# Designing a minibinder against nitrite reductase

Our target was nitrite reductase from Lampropedia cohaerens, possibly a single domain of it.

Target sequence: MHTVAPDPGTASAGWQPICPLAEIWLNTGVCALVQGRQIAIFHLPDGRLFAIDNYDPKSCANVLSRGILGDIAGEPVVASPIYKQHYQLRTGTCMEDEAITLRTYTVEVRDGVVWINV

Starting binder: GPYIDLPYIKNPEDRKALKEFLKEFYSLKPKDQREALYEFLEERKKKMSQEDFLEMFAVLNQQVGGEEEVQDVFEEFLKQ

Predicted structure:
Amino acid sequence: MHTVAPDPGTASAGWQPICPLAEIWLNTGVCALVQGRQIAIFHLPDGRLFAIDNYDPKSCANVLSRGILGDIAGEPVVASPIYKQHYQLRTGTCMEDEAITLRTYTVEVRDGVVWINV
Amino acid sequence: GPYIDLPYIKNPEDRKALKEFLKEFYSLKPKDQREALYEFLEERKKKMSQEDFLEMFAVLNQQVGGEEEVQDVFEEFLKQ
């Protein structure tokens, strides 16, 4: 189900090409399935990209890519589409329950293609 | 690949049901949309695992949750 393959020529095999940037519209979230991991990728209105686990521990379901993007005091967030708790996109921290931190992934754009360090 | 959007709902029968519901939903008057959505959610909850249902729920909320007539249906349903 992968649309792209890892770069076989590097020892830092964490980086995975995902899709052209143009396929992720501004102010949207999408889910990529990369080697069995569901990763939510958000393209903010100002052009920034963030990636977090798609799994929402509060609802026990892979739903975060469907969440509502927002900004709280300058911090980009996504609200879970189920229970509406807010995850900071930069850190993965749940604002309503600091004991919960989602994995975040570094995102880069290389020649118009989105890459994620997994 | 379609894993970035609606086809992400893995079970093809669930995907078909969702697509058919959305087509019907947008053909209805707003007052009928509320009842239709509530009935669809009740039916799918009985037929699907909780995980699969919540994933479909999230898709529906994203697709139609901005419609004022139905916005509170999603919150009401979760209280059950």
């Amino acid at each position: 189900m992968h649309t792209v393959a890892p770069d076989p020529g590097t020892a830092s095999a964490g980086w995975q090409p995902i899709c052209p940037l143009a396929e992720i519209w501004l102010n949207t979230g999408v889910c990529a399935l990369v080697q069995g991991r569901q990763i939510a990728i958000f393209h903010l209105p100002d052009g920034r990209l963030f990636a977090i686990d798609n799994y929402d521990p509060k609802s026990c379901a892979n739903v975060l890519s469907r969440g509502i993007l927002g900004d709280i005091a300058g911090e980009p967030v996504v609200a879970s589409p189920i229970y509406k708790q807010h995850y900071q996109l930069r850190t993965g921290t749940c604002m309503e329950d600091e004991a919960i931190t989602l994995r975040t992934y570094t995102v880069e754009v290389r020649d118009g293609v989105v890459w994620i360090n997994v | 690949g379609p894993y970035i959007d609606l086809p992400y709902i893995k079970n093809p029968e669930d995907r078909k049901a969702l697509k058919e519901f959305l087509k019907e939903f947008y053909s209805l008057k707003p007052k009928d949309q509320r009842e239709a959505l509530y009935e669809f959610l009740e039916e799918r909850k009985k037929k699907m695992s909780q995980e699969d249902f919540l994933e479909m729920f999230a898709v529906l909320n994203q697709q139609v949750g901005g419609e004022e007539e139905v916005q509170d249906v999603f919150e009401e349903f979760l209280k059950q």

Every structure and outcome here is a computational prediction, and none was measured at the bench.

## The middle of binder helix 3

When we put E51G and A58I into the binder in round one, predicted affinity fell. Binder Glu51 had rested against target Ala61, and binder Ala58 among target Val63, Arg66 and Pro81. The variant could not be placed with confidence. Glycine can loosen a helix and isoleucine can crowd a small space, but this round couldn't separate the two. The starting binder remained our template, the best design so far.

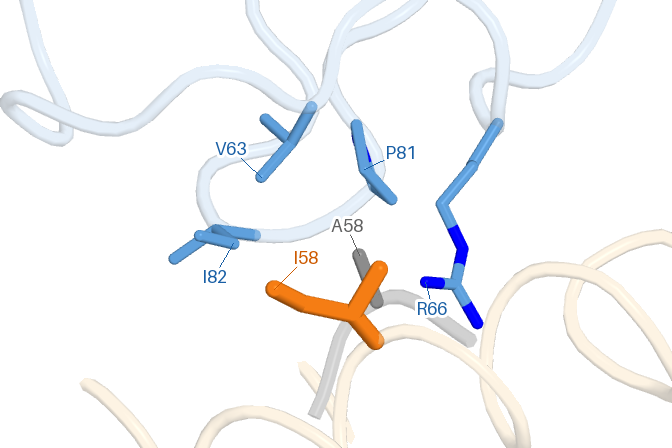
A58I beside target Val63, Arg66, Pro81 and Ile82, with the old side chain gray, the new one orange and target residues blue. The close-ups each come from a single predicted structure, whose polar contacts are dashed; the text follows the consensus of the predictions, so the two can differ.

In round two, N61T made for a worse predicted binder. Binder Asn61 had only grazed target Pro81 and Lys84, yet threonine left the binding geometry uncertain. Such faint contacts explain little, though threonine's branched side chain is often uncomfortable in a helix.

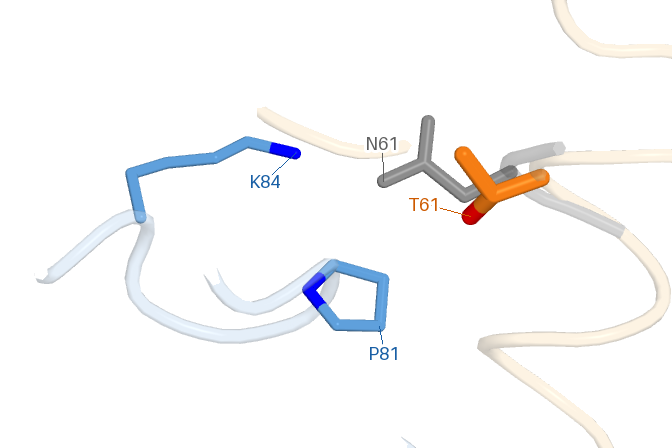
N61T with target Pro81 and Lys84.

Round three, A58I alone, underperformed the template in the prediction, again with no reliable placement. So this replacement was enough to do harm. Alanine's methyl group had fitted among target Val63, Arg66 and Pro81, and isoleucine probably needed more room than they offered.

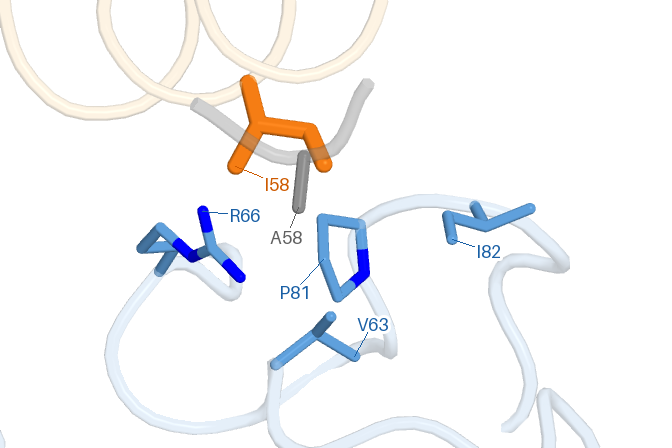
A58I with target Val63, Arg66, Pro81 and Ile82.

## The binder's N-terminal loop and target Asn62

In round four's Y8E variant, predicted recognition of the target was greatly improved. Binder Tyr8 had leaned on target Cys31, whereas glutamate formed a salt bridge with target Arg66. Binder Pro7 took over the Cys31 contact, and binder Gln62 gained a hydrogen bond to the backbone of target Gly29. The charge pairing seems to have outweighed the packing lost between binder Leu54 and target Ser59, and between binder Glu55 and target Val63. This became the template.

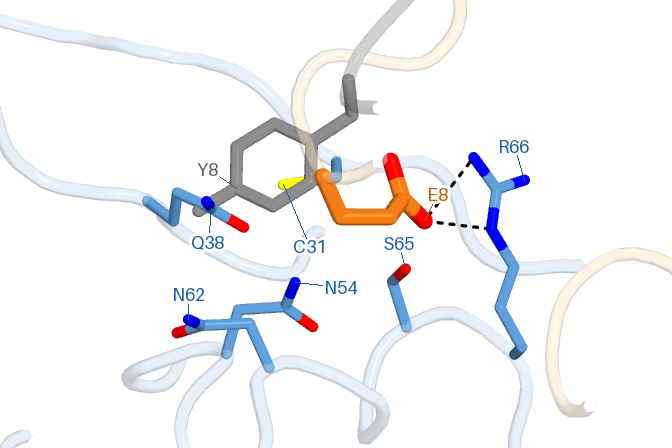
Y8E with target Cys31, Gln38, Asn54, Asn62, Ser65 and Arg66, the old binder laid onto the new pose.

In round five, P2I left predicted binding essentially unaltered. Binder Pro2 had touched target Ile18 and Val34. Isoleucine kept only Ile18, while binder Tyr3 gained a backbone-to-backbone hydrogen bond with target Leu33. Perhaps gain and loss cancelled, and the template stayed.

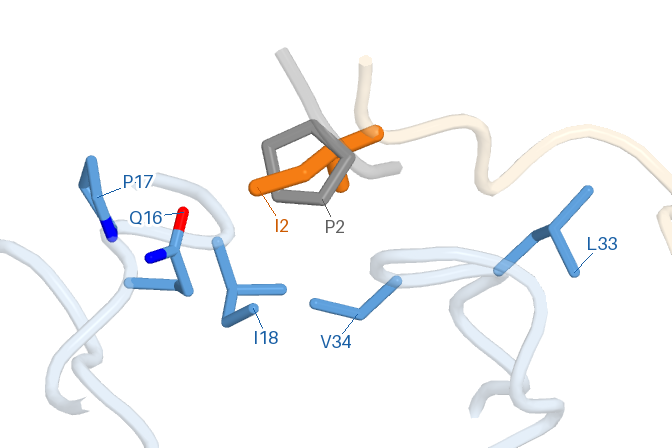
P2I with target Gln16, Pro17, Ile18, Leu33 and Val34.

When I4K and E55K went into the binder in round six, predicted affinity fell sharply. Binder Ile4 had merely brushed target Cys31. Binder Glu55, though, had nestled against target Ala61 and Asn62, hydrogen bonding to both the backbone and side chain of Asn62. The variant had no dependable binding mode. Lysine's side chain cannot accept hydrogen bonds, which makes E55K the likelier cause, although the replacements came together.

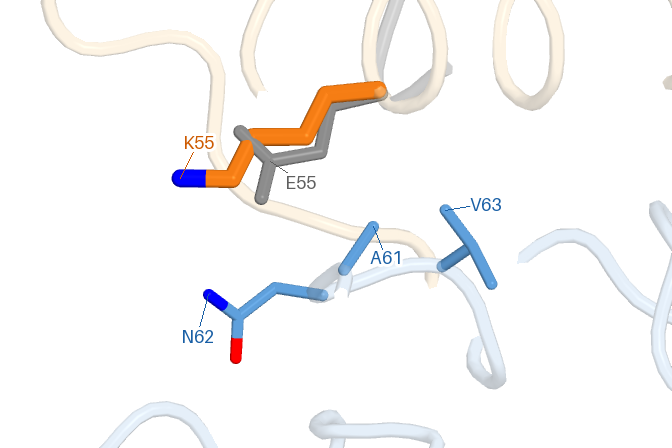
E55K with target Ala61, Asn62 and Val63, the variant laid onto the earlier design's pose.

Round seven's E55D made for a far worse predicted binder, one that could not be positioned reliably. Notice that aspartate keeps the negative charge and is just one carbon shorter. Taken with the lysine, this suggests that position 55 needed both a carboxylate and the reach to deliver it to target Asn62.

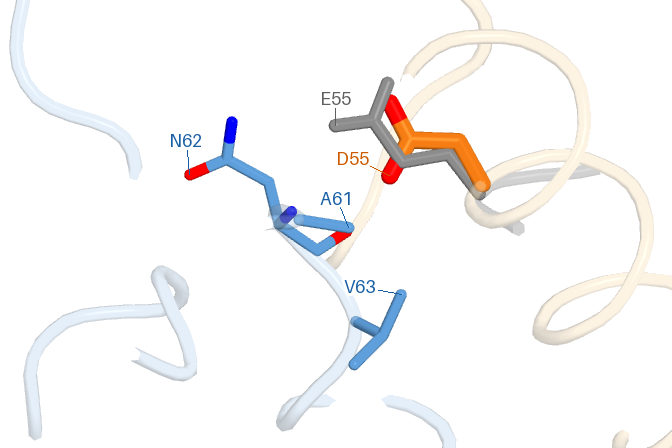
E55D with target Ala61, Asn62 and Val63, the variant laid onto the earlier design's pose.

Round eight paired P2I with Y3I and fell short of the template in the prediction. Binder Ile2 kept proline's contacts with target Ile18 and Val34. Binder Tyr3 had skimmed target Ala32 and Leu33, whereas Ile3 settled against Leu33 and made a backbone hydrogen bond to it. Farther off, binder Leu54 regained target Ser59, but binder Gln62 lost its bond to target Gly29. Since P2I alone had been neutral, suspicion falls on Y3I or the combination, though the local contacts don't explain the decline.

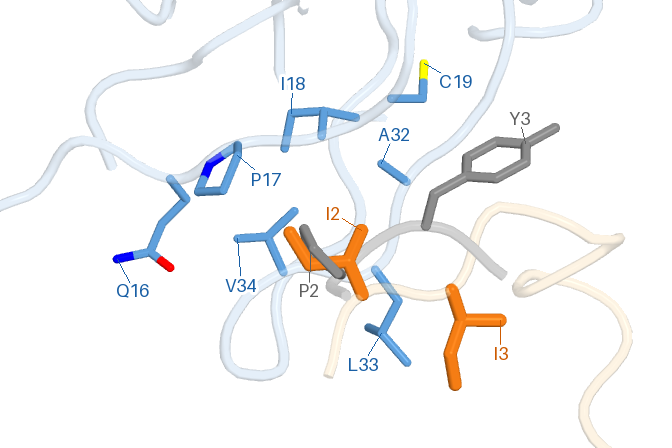
P2I and Y3I with target Gln16, Pro17, Ile18, Cys19, Ala32, Leu33 and Val34.

## Around target Arg66 and Pro81

In round nine's variant, V59I with L78Q, predicted recognition was about equal to the template's. Binder Ile59 lay against target Arg66, as valine had. In helix 4, binder Leu78's hydrophobic contact with target Ile82 gave way to a glutamine hydrogen bond with the backbone of target Pro81. Binder Glu8 also picked up target Cys31 and a hydrogen bond to target Ser65. It looked like an even trade, and neither replacement was kept.

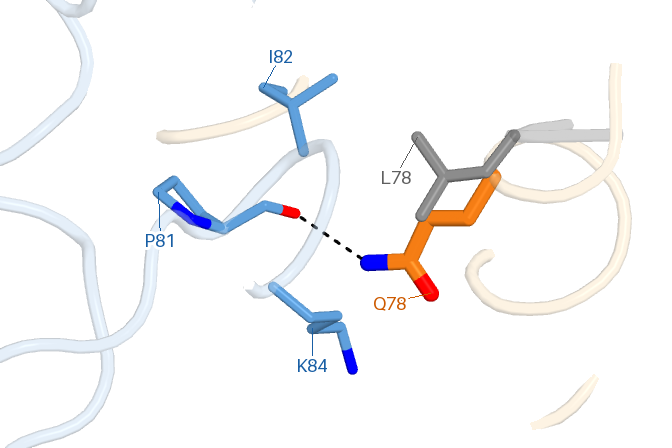
L78Q with target Pro81, Ile82 and Lys84.

In round ten, Y3D and E8N together greatly reduced predicted binding. Binder Tyr3 had been only lightly engaged with target Ala32 and Leu33, while binder Glu8 had supplied the salt bridge to target Arg66. No convincing complex emerged. Losing that charge pair was the obvious suspect, but the new aspartate could also have contributed.

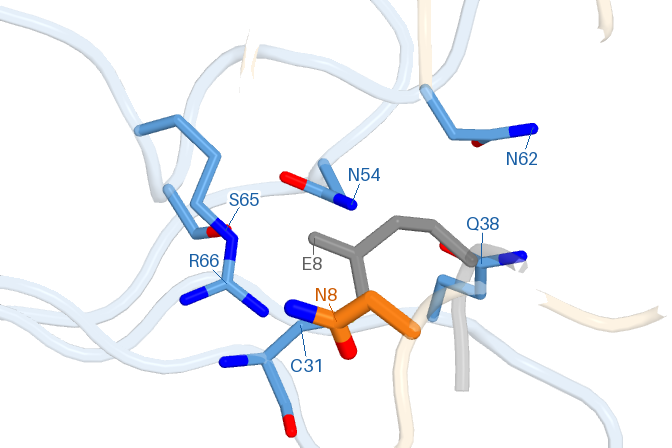
E8N with target Cys31, Gln38, Asn54, Asn62, Ser65 and Arg66, the variant laid onto the earlier design's pose.

When we put in E8N alone in round eleven, predicted affinity dropped steeply, and the placement was again uncertain. Asparagine can hydrogen bond, but it is neutral and shorter than glutamate. Both tyrosine and asparagine had now fared far worse than glutamate, which points to the salt bridge with target Arg66 as the valuable feature.

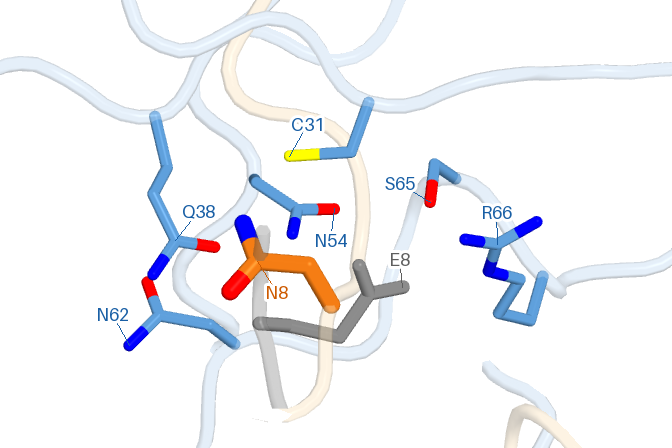
E8N with target Cys31, Gln38, Asn54, Asn62, Ser65 and Arg66, the variant laid onto the earlier design's pose.

Round twelve's Q62W made for a practically unchanged predicted binder. Binder Gln62 had lain against target Arg66, hydrogen bonding to it and to the backbone of target Gly29. Tryptophan kept only the packing, and binder Val59 lost touch with Arg66. A broad aromatic ring against arginine may have made up the difference. We kept the glutamine.

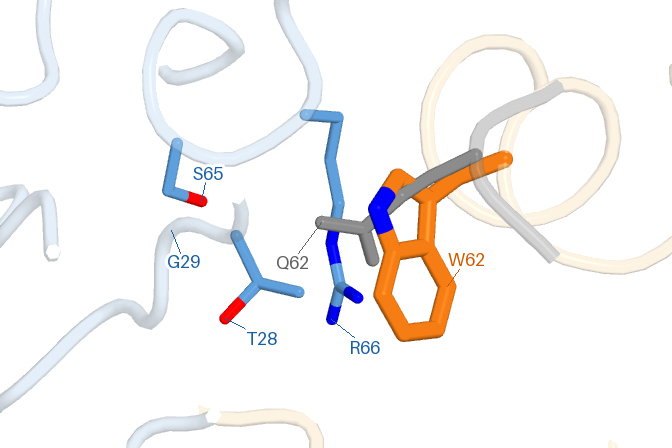
Q62W with target Thr28, Gly29, Ser65 and Arg66.

## The binder's loop and the far end of helix 3

Round thirteen, I4R with K10L, trailed the template by a wide margin in the prediction. Binder Ile4 had brushed target Cys31, and arginine instead grazed target Glu23, Gly29 and Val30. Binder Lys10 had been in faint contact with target Gln38 and Asn62, while leucine found no stable partner.

The whole binder shifted. Its Glu8 lost the salt bridge to target Arg66, and its Pro7 left target Cys31. Binder Glu55 swapped target Ala61 for Val63, and binder Glu51 gained a hydrogen bond to target Asn62. The broken salt bridge plausibly explains the decline, but we can't say which replacement caused the shift.

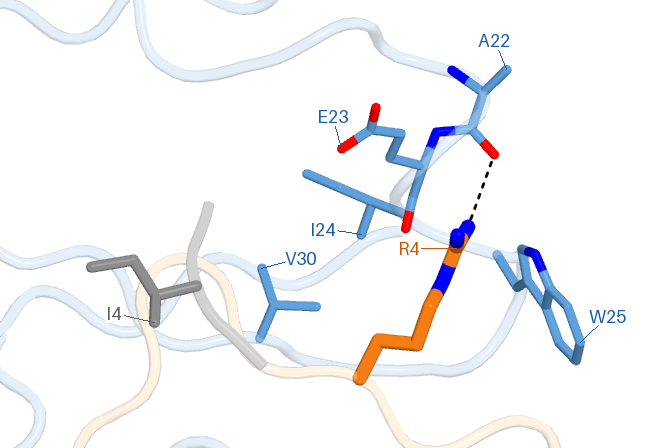
I4R with target Ala22, Glu23, Ile24, Trp25 and Val30, the old binder laid onto the new pose.

In round fourteen's variant, N61F with E75Q, predicted recognition improved. Binder Asn61 had hardly reached target Pro81, whereas phenylalanine sat against both Pro81 and target Ile68, a nonpolar surface well suited to an aromatic ring. Binder position 75 made no lasting target contact before or after. Phe61 is therefore the more visible explanation, but it wasn't tested alone, and removing a charge could also have mattered. Both replacements entered the template.

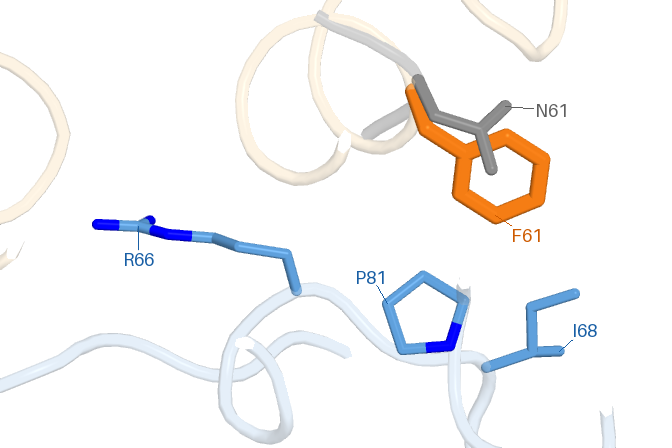
N61F with target Arg66, Ile68 and Pro81.

In round fifteen, P2I reduced predicted binding. In this template, binder Pro2 lay against target Glu23 and Val30, and isoleucine moved over to target Ile18 and Val34. Binder Tyr3 left target Val30 for a backbone hydrogen bond with target Leu33, and binder Ile4 met target Cys19 and Ala32. Why had the same replacement been neutral earlier? Possibly because the loop now had a better resting place to lose.

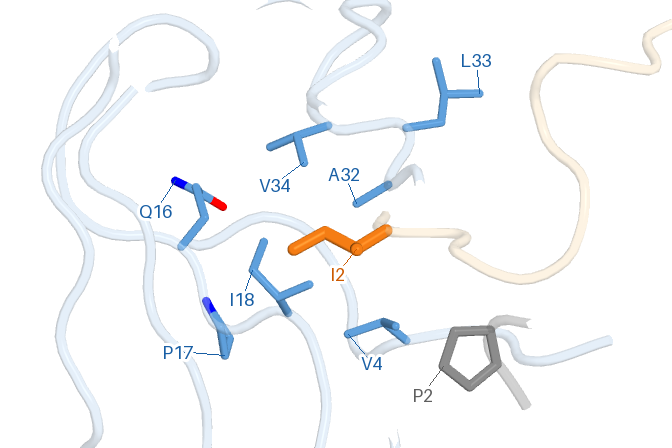
P2I with target Val4, Gln16, Pro17, Ile18, Ala32, Leu33 and Val34, the old binder laid onto the new pose.

When we put F57L and F61T into the binder in round sixteen, predicted affinity fell a long way. Binder Phe57 had covered target Ile82, and binder Phe61 target Ile68 and Pro81. Neither smaller side chain held a contact, and binder Pro7 also lost target Ala32. The hydrophobic patch was probably left uncovered, though we can't divide the cost between the replacements.

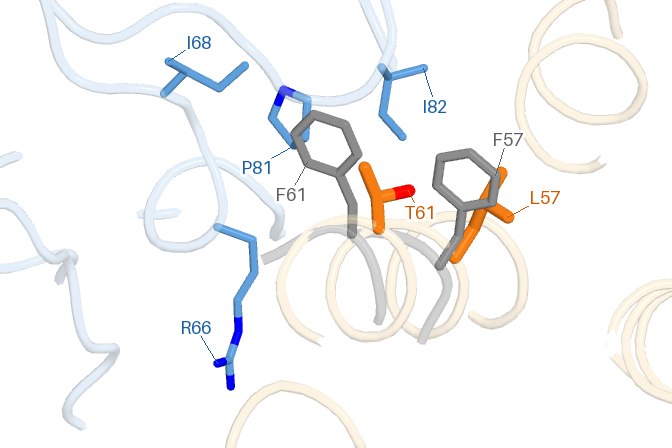
F61T and F57L with target Arg66, Ile68, Pro81 and Ile82.

## What the predictions favor

The best design overall came from round fourteen and carried Y8E, N61F and E75Q. It was predicted to bind far better than the starting binder, with a confidently modelled interface.

Final binder: GPYIDLPEIKNPEDRKALKEFLKEFYSLKPKDQREALYEFLEERKKKMSQEDFLEMFAVLFQQVGGEEEVQDVFQEFLKQ

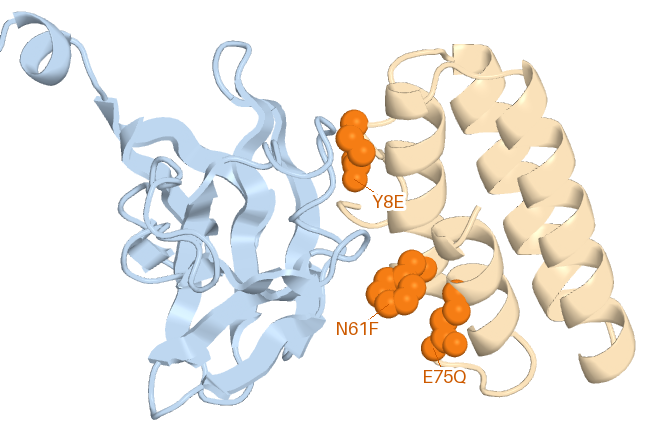
The whole final complex, with the target pale blue, the binder pale orange and side chains that differ from the start as orange spheres.

So what did this target want? The predictions favored glutamate at binder position 8, paired with target Arg66, and at 55, hydrogen bonded to target Asn62. They favored a small alanine at 58, and phenylalanines at 57 and 61 over target Ile82, Pro81 and Ile68, although those rings were never tested singly.

Around that core, binder Glu51 and Leu54 rested on target Ala61. In the binder's loop, Pro2 and Tyr3 lay against target Val30, Tyr3 also engaged target Trp25, and Pro7 covered target Cys31 and Ala32. Binder positions 59, 62 and 78 tolerated the replacements tried, without gain.

The predictions argued against neutralizing Glu8, shortening Glu55 or reversing its charge, adding bulk at 58, and putting threonine at 61. They also urged caution in the N-terminal loop, where changing even lightly engaged residues could move the binder and break the salt bridge to target Arg66.